# Mutating a nanobody against a bacterial protein acetyllysine N-acetyltransferase

The target is a bacterial protein acetyllysine N-acetyltransferase.

Target sequence: MMNTQKLAGLIQKSHHIVALTGAGISTAAGIPDFRGPNGLYVTHRYDPEKTFDIDWFDTDPRIFFAFARDFLTTVDRVQPTQTHVFLAELEQQGLLQSVITQNIDGLHQKAGSRNVIEVHGSFQRGHCRGCGHGYSYDKLKHKILAEEVPHCDCCNGVIKPDIVFYGEAVQGMDEAESEARHADLFLAIGTSLTVYPAAMLPQFSSGPVVSINRGTMGEVVRGMESIERNIDEVFAEVRSILSPSL

Starting nanobody, numbered sequentially along the chain: QVQLQESGGGLVQPGGSLRLSCAASGFSFKKYDASWVRQAPGEGREWVSDIIGKDGQTFYADSVKGRFTIARDNVKNTLYLLMDSLKSDDTAVYYCAREDPFPFLTDDADFHWGQGTQVTVSS

The predicted pose of the binder on its target:
Amino acid sequence: MMNTQKLAGLIQKSHHIVALTGAGISTAAGIPDFRGPNGLYVTHRYDPEKTFDIDWFDTDPRIFFAFARDFLTTVDRVQPTQTHVFLAELEQQGLLQSVITQNIDGLHQKAGSRNVIEVHGSFQRGHCRGCGHGYSYDKLKHKILAEEVPHCDCCNGVIKPDIVFYGEAVQGMDEAESEARHADLFLAIGTSLTVYPAAMLPQFSSGPVVSINRGTMGEVVRGMESIERNIDEVFAEVRSILSPSL
Amino acid sequence: QVQLQESGGGLVQPGGSLRLSCAASGFSFKKYDASWVRQAPGEGREWVSDIIGKDGQTFYADSVKGRFTIARDNVKNTLYLLMDSLKSDDTAVYYCAREDPFPFLTDDADFHWGQGTQVTVSS
């Protein structure tokens, strides 16, 4: 049975850790599961099929930008969890090579992670739909919070954040698969492994696969071990076991 | 109402071939990502293959790559899994699924499953 002592041992001897993260890593930061009773799809009645449809966006982007302002306001009020910070520390020490995330909240970057593969995109960049001019996070966020519909400084076209909309291909999956294939330890954190295509990634791992999630597990990889506990409690214990080695 | 109905399973000898079909109603395979997933007795589900709704790009698990082909007919709104060179390890119930088009920020994915079709590979 997998436990924090065994997990700490796997981390300590690994040289190429890859983590896949989902919504569960961010709930302790105060970003609820969006289909849950406190999520924006429920509390603000955002319809994801209209909010994130690329054809709807090109016709009338206002519903998406109303969602985006609510989402970014929420994210501004939260800090990364101690688990986000721990993963960034493992990266800085050369043990963890990449984080692959299903999330768009930017908390891995806020915690100091540098190699983050955001398979559903993010607000970290945006592009003008007219001329393709790129926008960084700070500029994009400023325009989203200040303008009903952000417009490009160059051509006055609508700026779209690099969020994967309905009908668009997921991003970075070739890189994510390559990272998973090289993993000597693959950590699935805060994900039920029911969200494809990212849920296929643990199947490619060269090393052990360990899932850490509070909730019900989805589909599992053959031989995957699980810790069904509070994520921050698990990683606080792991950090304690690994001190002073880190 | 989203519904998926698998068919085409059966008993086949090692090295044989089968074609699984999945008829869908309530949504269009040309708009939604879809997958084949299988479950052997007493085991968890294993992802087999995906097809991306908009551009038709396909992905395969290592265990089936080169032997299985996912395909769709957007006119009939039907998803297929063409299985060649079948092995005993391929014995499972095969499920067709419509994937959640907007799965981020949730663990409660809006995945829809069919009832499954049994494939048995036996001498």

All structures and binding effects described here are computed predictions, not measurements.

## D107E and D108K

What happens when two neighboring aspartates in the binder's CDR3 become glutamate and lysine?

Result: The calculation favors the pair, and this variant becomes the parent sequence.

The starting nanobody has no reliable placement on the target. Now E107 lies against target A23 and G24, hydrogen bonds to the G24 backbone and makes a backbone hydrogen bond with target D33. K108 rests on target D33, R35 and G36, with a backbone hydrogen bond to R35. Longer reach at 107 or a positive charge near D33 may help, but the two cannot be separated.

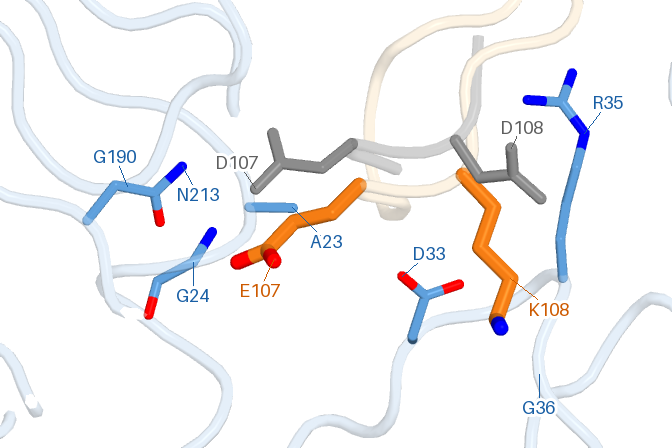
D107E and D108K, with old side chains in gray, new ones in orange, and target residues including G24, D33 and R35 in blue. These views use one predicted model apiece and draw its polar contacts as dashes; the description keeps to bonds found in a majority of the models.

## L105D

How does aspartate fare in place of this CDR3 leucine?

Result: It is disfavored, and leucine stays.

L105 nestles among target F34, F67, F71 and I104, while its backbone hydrogen bonds to that of F34. The variant cannot be placed with confidence, probably because a carboxylate would have to shed water to enter such a greasy pocket.

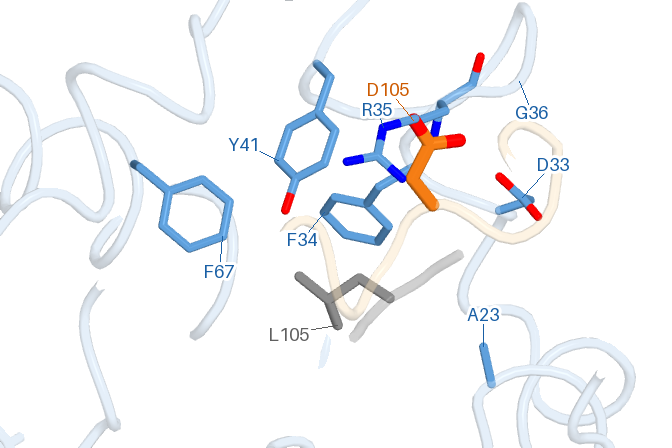
L105D laid onto the parent's pose, with target F34, Y41 and F67.

## F102I

What if isoleucine replaces phenylalanine at CDR3 position 102?

Result: The calculation disfavors the exchange, leaving the parent sequence unchanged.

F102 touches target P48, E49, F52 and Y166 and makes a backbone hydrogen bond with R35. With isoleucine, no dependable pose emerges. Both residues are hydrophobic, so shape or loop conformation seems to matter here.

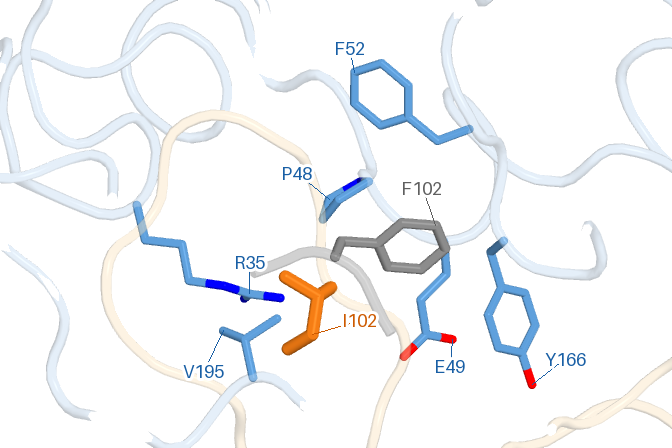
F102I beside target P48, E49, F52 and Y166.

## D50G

What does removing this CDR2 side chain do?

Result: The calculation is essentially indifferent, and D50 is retained.

D50 only grazes target Y196 and P197, and glycine makes no lasting contact, so there is apparently little to lose. Elsewhere, binder R45 loses its backbone bond to target R222, and K108 its packing against target D33, without evident cost.

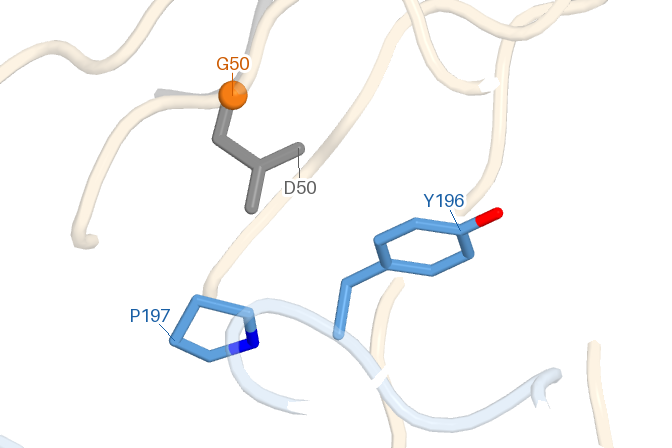
D50G near target Y196 and P197.

## K108Y

How does tyrosine compare with the lysine at CDR3 position 108?

Result: Tyrosine is disfavored by the calculation, so lysine remains.

The parent's K108 lies along target D33, R35 and G36, whereas the variant has no convincing placement. A flexible, positive side chain may suit this polar loop better than a bulky ring.

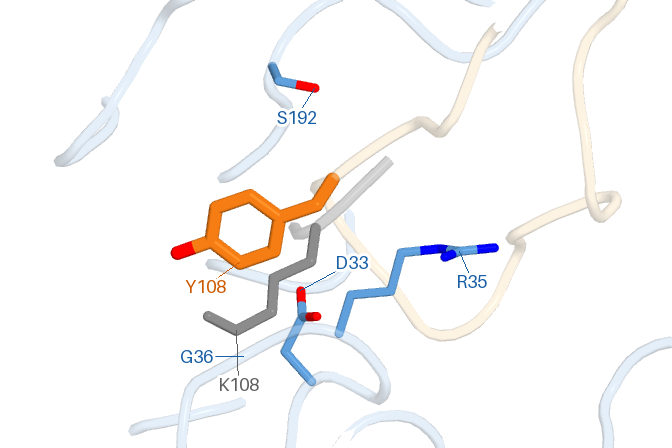
K108Y with target D33, R35, G36 and S192.

## L105R and E107R

Suppose both of these CDR3 positions become arginine: what follows?

Result: The variant is strongly disfavored, and neither mutation is kept.

In the parent, L105 occupies the target's phenylalanine-rich pocket and E107 fits against target A23 and G24. The double mutant finds no reliable pose. As with L105D, burying a charge is a plausible problem, although the added bulk and reversed charge at 107 could also contribute.

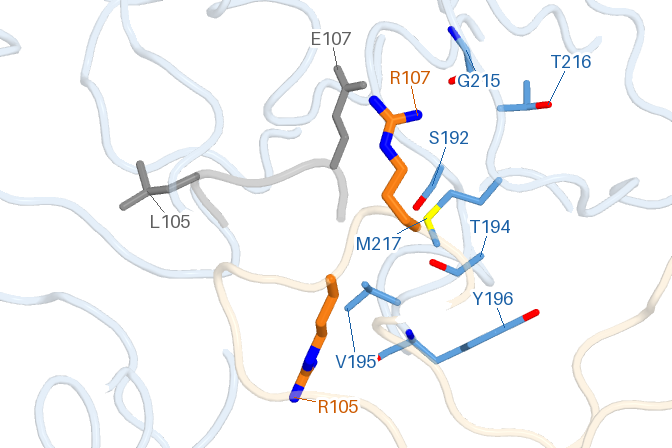
L105R and E107R laid onto the parent's pose, with target S192, T194, V195 and Y196.

## F111L

What comes of trading the ring at CDR3 position 111 for leucine?

Result: Leucine is favored and enters the parent sequence.

Both side chains lean on target T194, so the local contact does not explain the gain. Elsewhere, binder R45 moves its backbone bond from target R222 to E219, W47 meets target F204, and L105 reaches target N103, while E46 loses its salt bridge to R222. The benefit may lie in this wider adjustment.

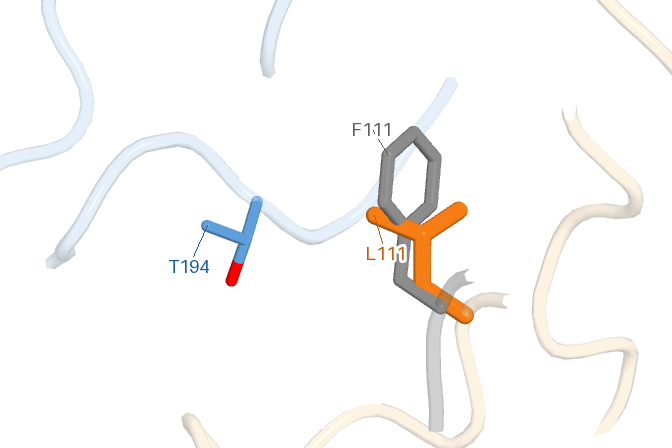
F111L next to target T194.

## K31W and F104T

How does the binder respond to tryptophan at CDR1 position 31 together with threonine at CDR3 position 104?

Result: The calculation disfavors this pair by a wide margin, and the parent stands.

K31 forms a salt bridge with target D53 and both touches and makes a backbone hydrogen bond with target Y166. F104 sits among target F34, F52, I104, H120 and I163. The variant has no trustworthy pose. Losing the charge pair, underfilling the pocket, or both could be responsible.

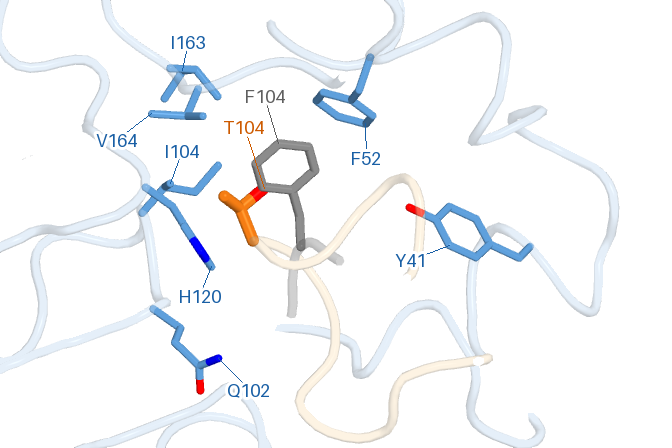
F104T amid target F52, I104, H120 and I163.

## D50M, K54N, F104N and E107H

What is the net effect of two mutations in CDR2 and two in CDR3?

Result: Together they are disfavored, and all four are dropped.

The pose shifts. In CDR2, M50 settles against target Y196 and P197, and N54 exchanges lysine's salt bridge to target D55 for contacts with G167, E168 and A169. In CDR3, N104 gives up the pocket and only brushes target A23 and D33. H107 merely skims target R35, losing glutamate's hydrogen bonds to A23, D33 and S192. The CDR3 losses plausibly outweigh the new contacts, though no single mutation can be blamed.

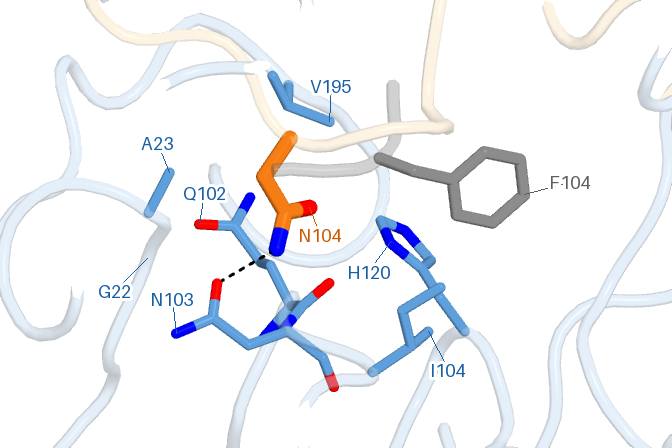
F104N with target A23, Q102, I104 and H120.

## E99Q

Does it matter whether CDR3 position 99 carries an acid or an amide?

Result: The calculation rates them about equally, and the parent keeps E99.

Glutamine preserves the packing against target Y196 and adds a hydrogen bond to its backbone, which an amide can donate. Binder R45 and W47, however, lose backbone bonds to target E219 and Q203, perhaps cancelling the gain.

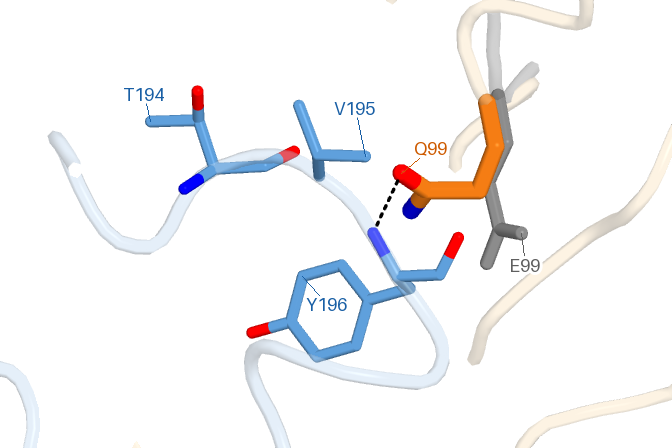
E99Q beside target T194, V195 and Y196.

## I52V and T106V

What happens with valine at both CDR2 position 52 and CDR3 position 106?

Result: This variant is favored by the calculation and becomes the parent sequence.

V52 keeps the contact with target V170 and adds P197. V106 gives up threonine's hydrogen bond to target D33, but stays against R35 and picks up Y41. Binder E46 regains its salt bridge to target R222, while K31 loses its own to target D53. Better nonpolar fit is a reasonable reading, without singling out either valine.

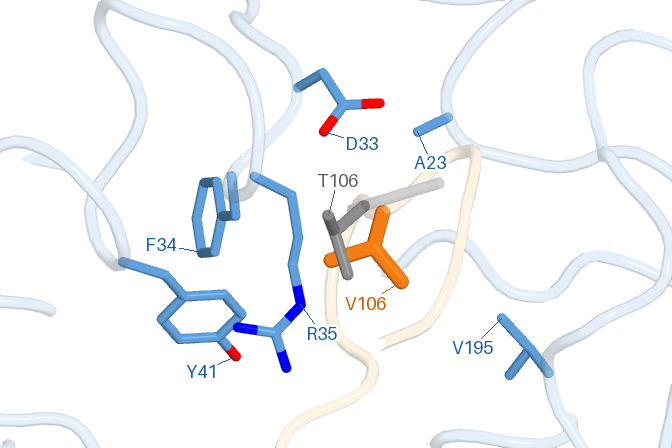
T106V near target D33, R35 and Y41.

## D33P, A34T, E99Q and F102P

How do prolines in CDR1 and CDR3 fare alongside threonine at 34 and glutamine at 99?

Result: The calculation favors the combination, and all four mutations carry forward.

Binder P33 meets target Y166, where aspartate had no stable contact; position 34 has none before or after. Q99 touches target V195 and hydrogen bonds to the Y196 backbone. P102 lies against target F34, P48 and F52, and binder K31 gains salt bridges to target D53 and D55.

Proline restricts the backbone and might hold these loops in a suitable shape, something isoleucine at 102 would not do. Individual contributions are unresolved, but in this setting position 102 can do without an aromatic ring.

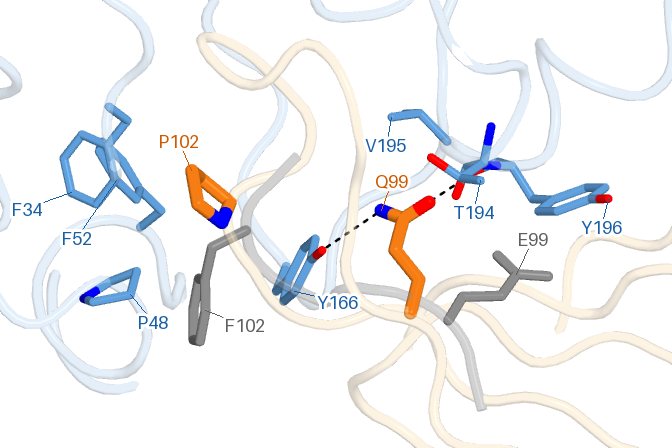
F102P and E99Q with target F34, P48, F52, V195 and Y196.

## L111F

What if position 111 now returns to phenylalanine?

Result: The reversal is favored, and F111 rejoins the parent sequence.

Either residue contacts target T194 and Y196, so local contacts again offer no explanation. Binder D62 gains a backbone bond with target Q203, and V106 and A109 gain packing against target R35 and V195. Meanwhile, binder W47 loses target M200 and Q203, and K54 its salt bridge to target D55. Since each direction has been favored once, the preference appears to depend on the surrounding sequence.

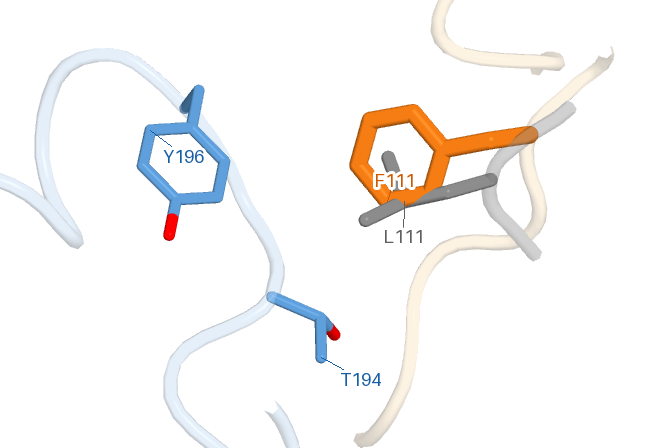
L111F against target T194 and Y196.

## Q57F and V106A

What is the effect of a ring at CDR2 position 57 combined with a smaller side chain at CDR3 position 106?

Result: The pair is disfavored by the calculation and is not adopted.

Q57 touches target A169 and hydrogen bonds to the V170 backbone. F57 lies against target V170 and M173 but cannot make that bond, and binder F59 loses its V170 contact. A106 still meets target R35, with less surface to offer. Either the missing hydrogen bond or the smaller side chain could explain the decline.

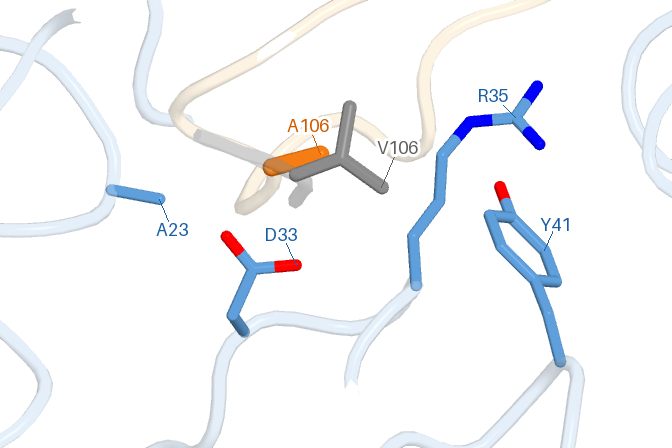
V106A near target D33, R35 and Y41.

## What the target wants from a binder

The best design is the parent sequence reached with L111F, which the calculation favors far above the start and places with confidence. It carries D33P, A34T, I52V, E99Q, F102P, T106V, D107E and D108K.

Final sequence: QVQLQESGGGLVQPGGSLRLSCAASGFSFKKYPTSWVRQAPGEGREWVSDIVGKDGQTFYADSVKGRFTIARDNVKNTLYLLMDSLKSDDTAVYYCARQDPPPFLVEKADFHWGQGTQVTVSS

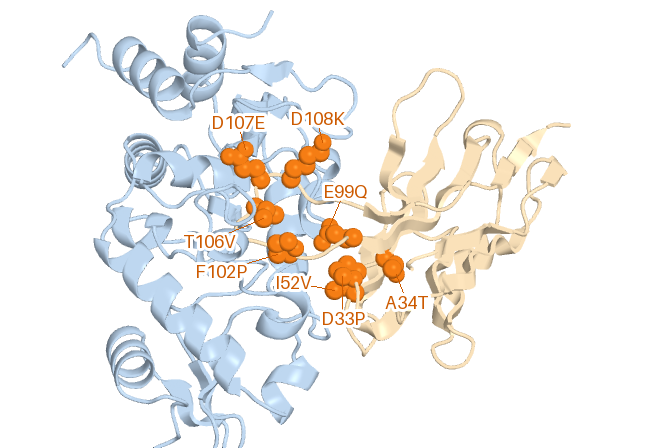
The whole final complex, with the target in pale blue, the binder in pale orange and side chains that differ from the start as orange spheres.

The predictions favor a CDR3 with a large hydrophobic center: F104 against target F52, I104, H120 and I163, and L105 against target F34, F67, F71 and I104. Compact nonpolar residues, P102 and V106, flank it. Next come glutamate at 107, with backbone hydrogen bonds to target D33 and S192, and lysine at 108. These four flanking choices were all favored within combinations. Position 111 takes a hydrophobic side chain against target T194 and Y196, its best size depending on context.

Around this center, the modelled interface pairs binder K31, D62, K65 and D110 with oppositely charged target D53, R181, E177 and R35, respectively. Binder Q57 and Q99 hydrogen bond to the target backbone, while W47 and F59 add aromatic packing.

The predictions argue against charge at 105, isoleucine at 102 and tyrosine at 108. They also disfavor combinations that put a small polar residue at 104, put arginine or histidine at 107, or pair phenylalanine at 57 with alanine at 106.